Designing a minibinder against a cytidine deaminase

The binder covered a patch of β-strands and neighbouring loops on a cytidine deaminase from Mycoplasmatota. This surface mixes exposed hydrophobic side chains with lysines, aspartates and uncharged polar groups.

Target sequence: MIKQIKQLDMKHNELLRLLDKAYCVYSNFHVACILVDDQNKEYQGVNVEFASYPITLCAERNAIGTMITSSNSDHLPVIKQIHLMSDSNDSNASPCGMCRQALWEFSDDSTLITIYYKNQTKKTYQFKQLLPLGFNHKAMTAK

Starting binder, 63 residues: PPYSRREIEVLVEVVAQDVAMIPSREEARRVGFREMQEILDNIGASEEDKERVLARLEEAFQQ

Predicted starting complex, target first:
Amino acid sequence: MIKQIKQLDMKHNELLRLLDKAYCVYSNFHVACILVDDQNKEYQGVNVEFASYPITLCAERNAIGTMITSSNSDHLPVIKQIHLMSDSNDSNASPCGMCRQALWEFSDDSTLITIYYKNQTKKTYQFKQLLPLGFNHKAMTAK
Amino acid sequence: PPYSRREIEVLVEVVAQDVAMIPSREEARRVGFREMQEILDNIGASEEDKERVLARLEEAFQQ
């Protein structure tokens, strides 16, 4: 049934391996992100925490940094797919507000976001449905 | 508003990628349609858009 498909899910497995690379020694909360652009190129990011200040770099914005640094100046990439995994099945169902706005800068109406949970389930949303004011509350509280 | 061609293409691509490693063509097709229906329900697609997306997924499985 769904078990076999989850074992063959390449993005889930890739995210699991990436998750271990997060530098999160203070919270012990890992986040990994993979972006796929309009030319099917992939970009990775993990969260990076700092001791002295609450200046944590989120996985999503780190992935954007990778994307821009790797991009040809003749073509600004457009994000088609956002793949996000964290340690939580509940509290990290979607990007935070700042990360949503940052991702939207390079997204359009067709962009999909898939949120992967450690219990090997996932949910796919239209990214435009997560934009300001609401989706985080809807995804976390309403069901 | 109706889904654009690009919106439908990205939906189809995501499902096609998810089932690409399933060796049985018949099983890949069945799993793909189930996954697509779950996505379309979750994002609140209209019945017209569901029909358009599922038709395009059918084409993708036929080559």
């Amino acid at each position: 049934m769904i078990k076999q498909i989850k074992q063959l899910d390449m993005k889930h497995n890739e995210l699991l391996r990436l998750l271990d690379k997060a530098y999160c020694v203070y919270s012990n909360f890992h986040v990994a992100c993979i972006l796929v652009d309009d030319q099917n190129k992939e970009y990775q990011g993990v969260n990076v925490e700092f001791a002295s200040y609450p200046i944590t770099l989120c996985a999503e914005r780190n992935a954007i940094g990778t994307m821009i640094t790797s991009s040809n100046s003749d073509h600004l990439p457009v994000i088609k797919q956002i793949h996000l995994m964290s340690d939580s099945n509940d509290s990290n169902a979607s990007p935070c507000g700042m990360c949503r706005q940052a991702l939207w800068e390079f997204s359009d109406d067709s962009t999909l976001i898939t949120i992967y949970y450690k219990n090997q389930t996932k949910k796919t949303y239209q990214f435009k449905q997560l934009l300001p004011l609401g989706f985080n509350h809807k995804a976390m509280t309403a069901k | 508003p109706p889904y654009s061609r690009r919106e439908i293409e990205v939906l189809v691509e995501v499902v096609a990628q998810d089932v690409a490693m399933i060796p049985s063509r018949e099983e890949a097709r069945r799993v793909g349609f189930r996954e697509m229906q779950e996505i379309l329900d979750n994002i609140g697609a209209s019945e017209e858009d569901k029909e358009r997306v599922l038709a395009r997924l059918e084409e993708a499985f036929q080559q």

The binder's first helix lay across target Lys80, Gln81, Ser110 and Leu112, the following loop reached Leu8 and Met10, and the second helix ran along target Lys122 to Gln129. All structures and binding outcomes here came from computer prediction, and none was measured experimentally. Each mutant was built from and compared with the template, the best design up to that point. Substituted residues always belong to the binder.

1. The first mutant changed aspartate 18 to serine and methionine 21 to glutamine. Asp18 formed a salt bridge with target Lys122 but sat near the like-charged Asp9, while Met21 packed against target Leu8 and Met10. Predicted affinity rose, and the mutant became the template. Ser18 only grazed the target, and Gln21 kept the packing. Relieving repulsion may have outweighed losing the bridge, although the substitutions were not tested separately.

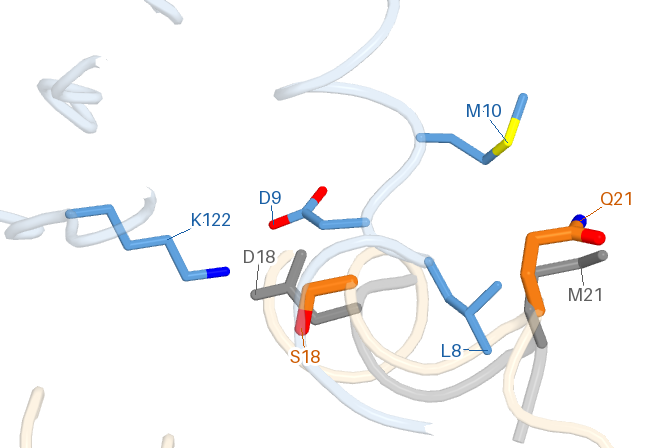
Aspartate 18 to serine and methionine 21 to glutamine near target Leu8, Asp9, Met10 and Lys122, with old side chains gray, new ones orange and target residues blue. Each close-up shows one of several predicted models, with close polar atoms joined by dashes; the discussion ignores those that don't recur across predictions.

2. Valine 10, which rested on target Lys80 and Leu112, was changed to asparagine. This was predicted to stabilize the complex and was carried forward. Asn10 preserved the packing and added hydrogen bonds to target Gln81 and the backbone of Lys80 and Ser110. Its amide probably satisfied polar groups that valine could only cover.

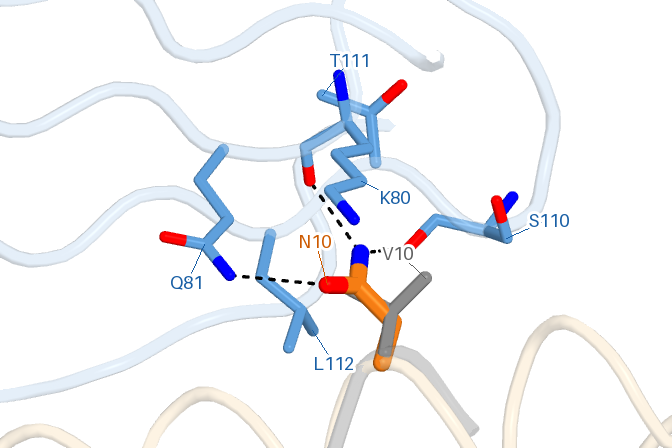
Valine 10 to asparagine beside target Lys80, Gln81, Ser110 and Leu112.

3. Arginine 6 to tyrosine was combined with glutamate 13 to alanine. The original residues formed salt bridges with target Asp108 and Lys80, respectively. Predicted affinity fell, so the template stayed. Tyr6 merely brushed target Ser110, as Ala13 did Gln81. Losing one or both charge pairs was the likely cost.

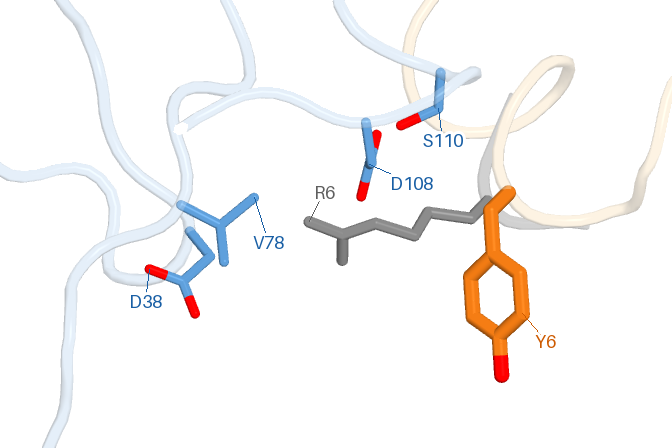
Arginine 6 to tyrosine near target Asp108 and Ser110.

4. This mutant changed asparagine 10 to alanine, glutamate 13 to glutamine, glutamine 17 to tryptophan and isoleucine 39 to histidine. Asn10 held its hydrogen bonds, Glu13 paired with target Lys80, Gln17 grazed Lys11 and Gln81, and Ile39 packed on Thr124. Together the substitutions were predicted to destabilize the complex greatly and were discarded. The binder could not be placed reliably. Lost polar contacts or added bulk could have been responsible, but no single substitution could be blamed.

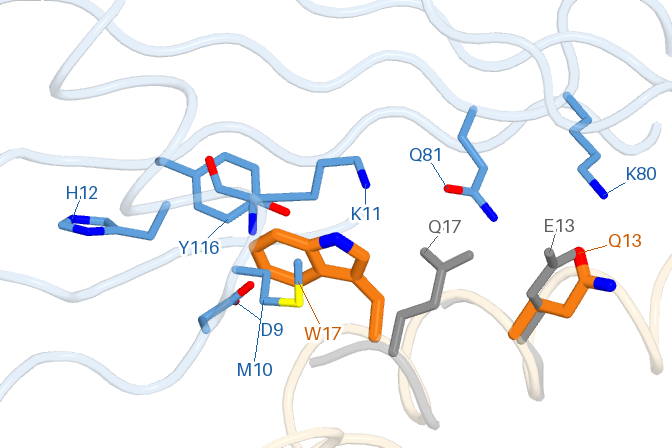
Glutamine 17 to tryptophan and glutamate 13 to glutamine, overlaid on the template's pose near target Lys11, Lys80 and Gln81.

5. Lysine 50, in the third helix and without a lasting target contact, was changed to arginine. Predicted affinity held about level, and the template was retained. Arg50 made no lasting contact either, consistent with a conservative exchange away from the interface.

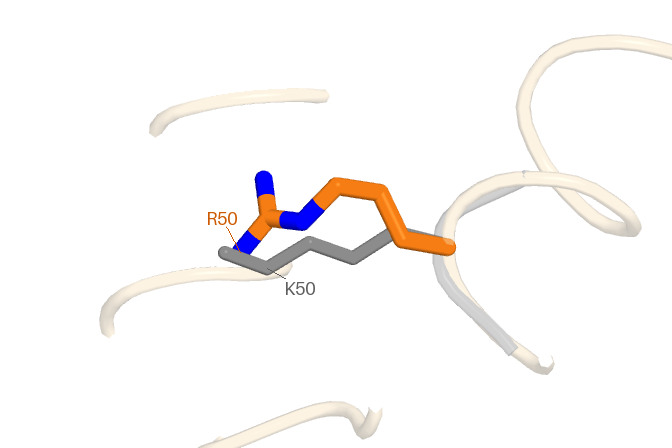
Lysine 50 to arginine, with no target residue near enough to draw.

6. Leucine 11 to methionine, isoleucine 22 to methionine and isoleucine 39 to asparagine came together. The old side chains packed on target Leu112, Leu8 and Thr124, respectively. A large fall in predicted affinity left the template in place. None of the replacements held a contact, and binder Asn42 lost its packing on target Lys123. The flexible methionines and polar asparagine may have fitted these hydrophobic contact points poorly.

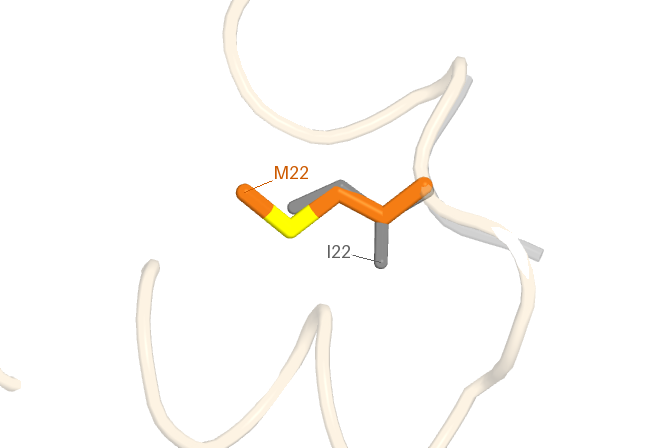
Isoleucine 22 to methionine, with the template overlaid on the new pose and no target residue near enough to draw.

7. Next came proline 2 to glutamate, glutamine 21 to glutamate and isoleucine 43 to leucine. Pro2 had no stable contact, and Gln21 lay against target Met10. Ile43 packed on target Tyr125 and Gln126, and its backbone hydrogen-bonded to Gln129. Predicted affinity fell sharply, and the mutant was set aside. Glu2 stayed free, Glu21 touched Leu8 and Met10, and Leu43 kept the packing without the hydrogen bond. That loss or the added negative charge might have mattered.

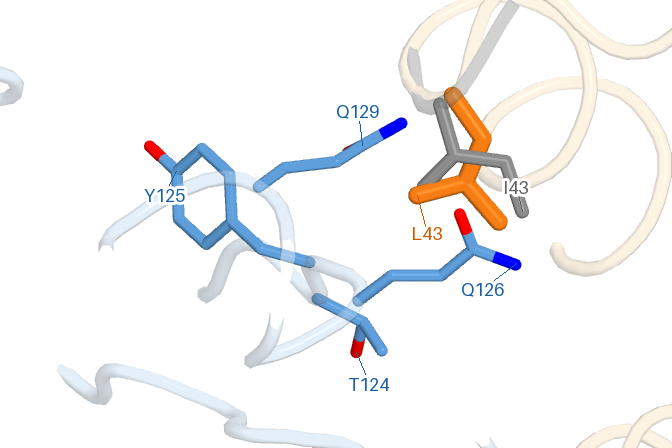
Isoleucine 43 to leucine near target Tyr125, Gln126 and Gln129.

8. Isoleucine 43 to leucine was then tested alone, at the same contact with target Tyr125, Gln126 and Gln129. It was predicted to destabilize the complex severely and was not kept. Again the packing survived and the hydrogen bond disappeared. This substitution could therefore account for the previous result by itself. Leucine branches farther from the backbone than isoleucine, which may have shifted the end of the helix away from Gln129.

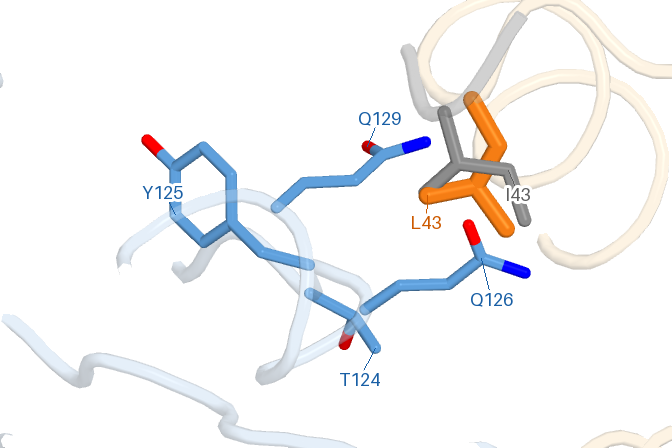
Isoleucine 43 to leucine as a single substitution, beside target Thr124, Tyr125, Gln126 and Gln129.

9. This mutant carried tyrosine 3 to phenylalanine, valine 14 to leucine, isoleucine 22 to tyrosine and alanine 28 to arginine. Tyr3 skimmed target Gln126, Val14 packed on Gln81 and Leu112, Ile22 lay on Leu8, and Ala28 had no regular partner. Predicted affinity rose, and all four entered the template. Only Leu14 gained a partner, reaching target Thr124 as well. Better filling of that space was a plausible, though unisolated, cause.

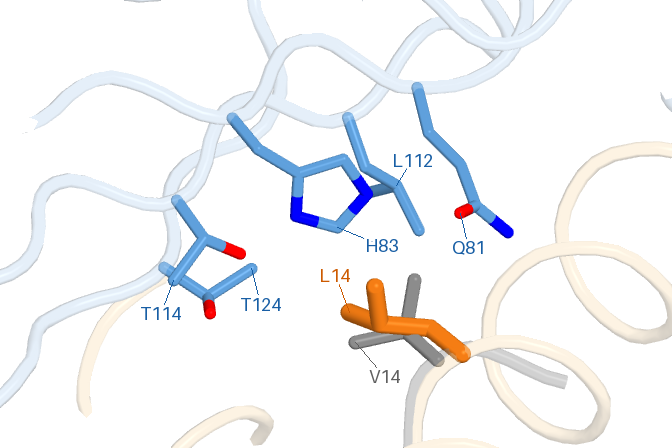
Valine 14 to leucine among target Gln81, Leu112 and Thr124.

10. Glutamate 7 to aspartate was paired with glutamate 35 to arginine. Glu7 packed on target Ser110 and formed a salt bridge with Lys128, while Glu35 paired with Lys122. Predicted affinity fell steeply, and neither was adopted. No dependable binding arrangement emerged. Placing a positive arginine opposite Lys122 was a likely cause, though the shorter Asp7 could also have contributed.

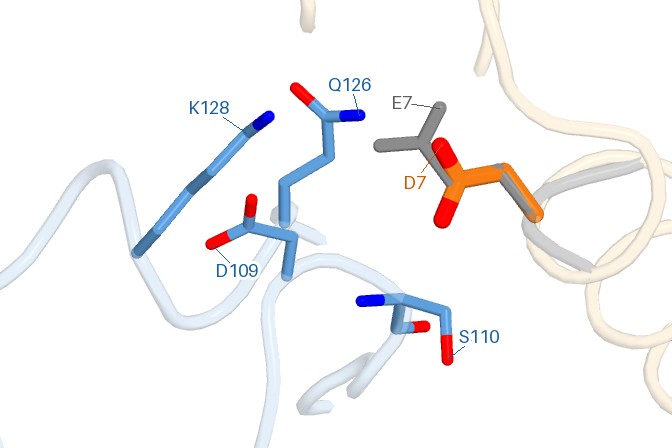
Glutamate 7 to aspartate, overlaid on the template's pose near target Ser110 and Lys128.

11. Glutamate 7, still contacting target Ser110 and Lys128, was changed to tyrosine. This was predicted to destabilize the complex, so Glu7 stayed. Tyr7 packed on target Ser110, Leu112 and Gln126, but the salt bridge vanished and binder Ile43 lost its contact with Gln126. The bulky ring may have gained its contacts at the expense of Ile43.

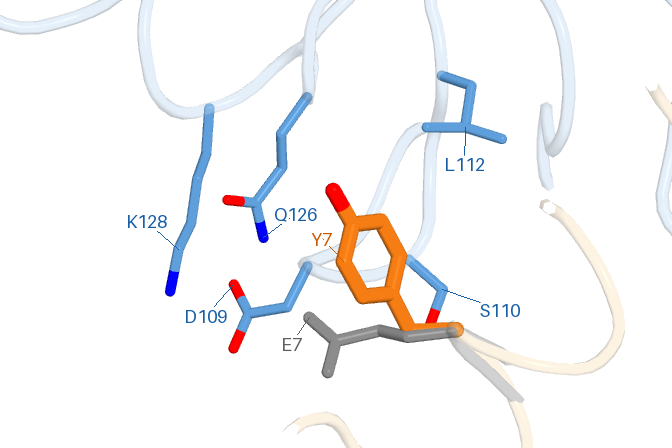
Glutamate 7 to tyrosine near target Ser110, Leu112, Gln126 and Lys128.

12. The substitutions here were arginine 6 to isoleucine, glutamate 7 to arginine, leucine 11 to isoleucine and glutamate 35 to proline. Arg6, Glu7 and Glu35 formed salt bridges with target Asp108, Lys128 and Lys122, and Leu11 packed on Leu112. The template stood, as predicted affinity fell a long way. The mutant's position on the target was uncertain. Lost charge pairs, altered packing and a helix-breaking proline were all possible causes.

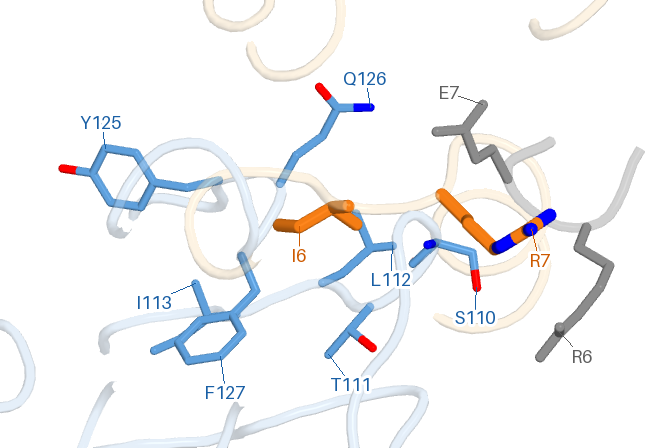
Glutamate 7 to arginine and arginine 6 to isoleucine, overlaid on the template's pose near target Ser110, Leu112 and Gln126.

13. Leucine 11, packed against target Leu112, was changed to glutamate. This single substitution was predicted to destabilize the complex greatly and was dropped. No reliable model of the complex resulted. Pressing a charged group against a leucine probably cost hydration without supplying a compensating partner.

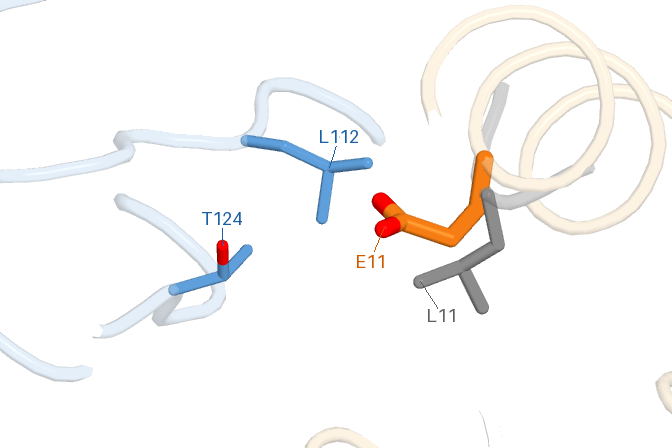
Leucine 11 to glutamate, overlaid on the template's pose beside target Leu112 and Thr124.

14. Phenylalanine 3, in light contact with target Gln126, was changed to leucine. Predicted affinity was essentially unchanged, and Phe3 remained. Leu3 touched Gln126 just as lightly. Binder Arg6 gained packing and a hydrogen bond with target Ser110, and Glu7 a hydrogen bond with Gln126, but these extra contacts brought no evident benefit.

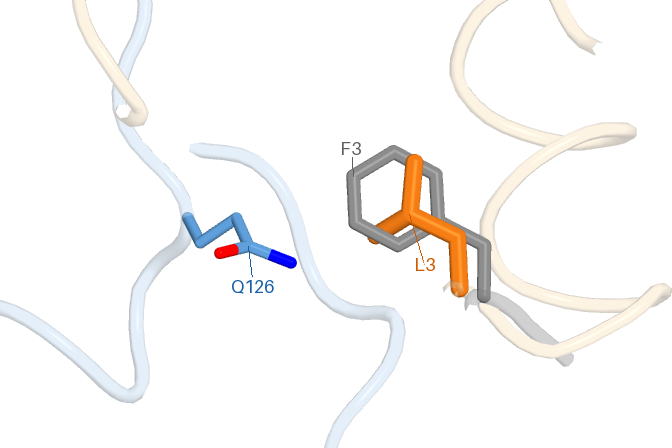
Phenylalanine 3 to leucine near target Gln126.

15. This mutant changed glutamate 7 to threonine, glutamate 13 to aspartate and glutamine 17 to lysine. Glu7 contacted target Ser110 and Lys128, Glu13 paired with Lys80, and Gln17 grazed Gln81. The combination was predicted to stabilize the complex and became the template. Thr7 kept only the Ser110 packing, so the Lys128 bridge appeared dispensable. Asp13 retained its salt bridge and added a hydrogen bond to Gln81, while Lys17 hydrogen-bonded to target Asn40 despite lying near the positive Lys80. The new hydrogen bonds may jointly have outweighed the costs.

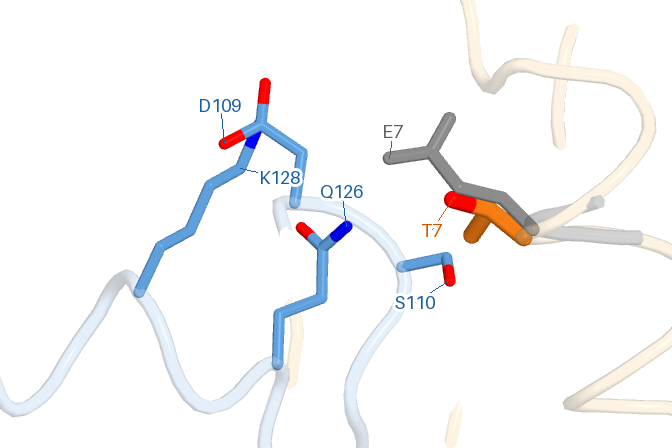
Glutamate 7 to threonine near target Ser110, Gln126 and Lys128.

16. Asparagine 10 to valine and arginine 28 to alanine restored two starting residues. Asn10 hydrogen-bonded to target Lys80, Gln81 and Ser110, whereas Arg28 had no persistent contact. Predicted affinity fell, and the template was kept. Val10 packed on Lys80 and Leu112 without hydrogen bonds. Binder Arg6 gained contacts with Ser110, and Gln21 lost target Leu8. Given mutant 2, removal of the amide was the likelier cause.

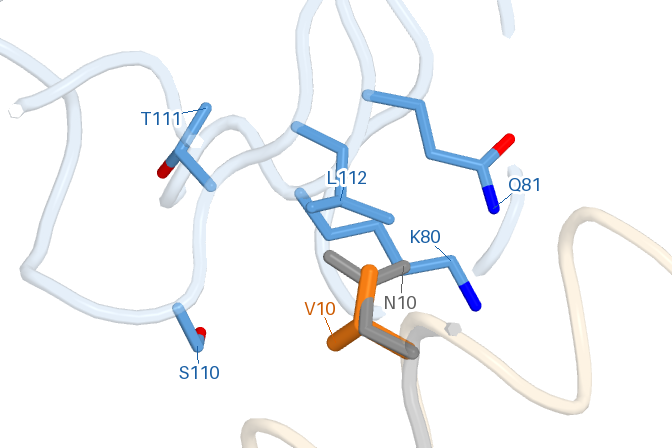
Asparagine 10 to valine beside target Lys80, Gln81, Ser110 and Leu112.

The best design was mutant 15, which also carried the substitutions of mutants 1, 2 and 9. Its interface was modelled with confidence, and its predicted affinity was far above that of the starting binder.

Final binder: PPFSRRTIENLVDLVAKSVAQYPSREERRRVGFREMQEILDNIGASEEDKERVLARLEEAFQQ

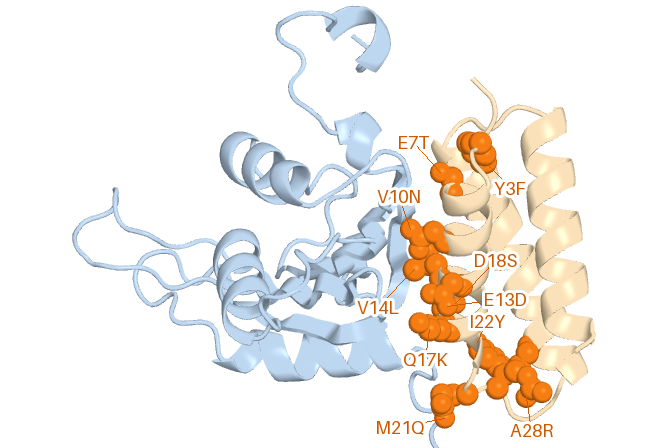
The final complex, with the target pale blue, the binder pale orange and side chains that differ from the start shown as orange spheres.

On this target, the predictions favored hydrophobic packing bordered by well-placed polar groups. Single substitutions gave the clearest evidence: binder position 10 preferred asparagine for its hydrogen bonds, position 11 leucine against target Leu112, and position 43 isoleucine against Tyr125 and Gln126.

Combined substitutions gave weaker support to Leu14 and Ile39 near target Thr124, Arg6 opposite Asp108, and acidic residues at 13 and 35 opposite Lys80 and Lys122. The best design also had a small threonine at 7, a lysine at 17 reaching target Asn40, and a neutral serine at 18 near Asp9. The predictions argued against a negative charge at 11, leucine at 43, a bulky ring at 7 and, less certainly, a positive charge at 35.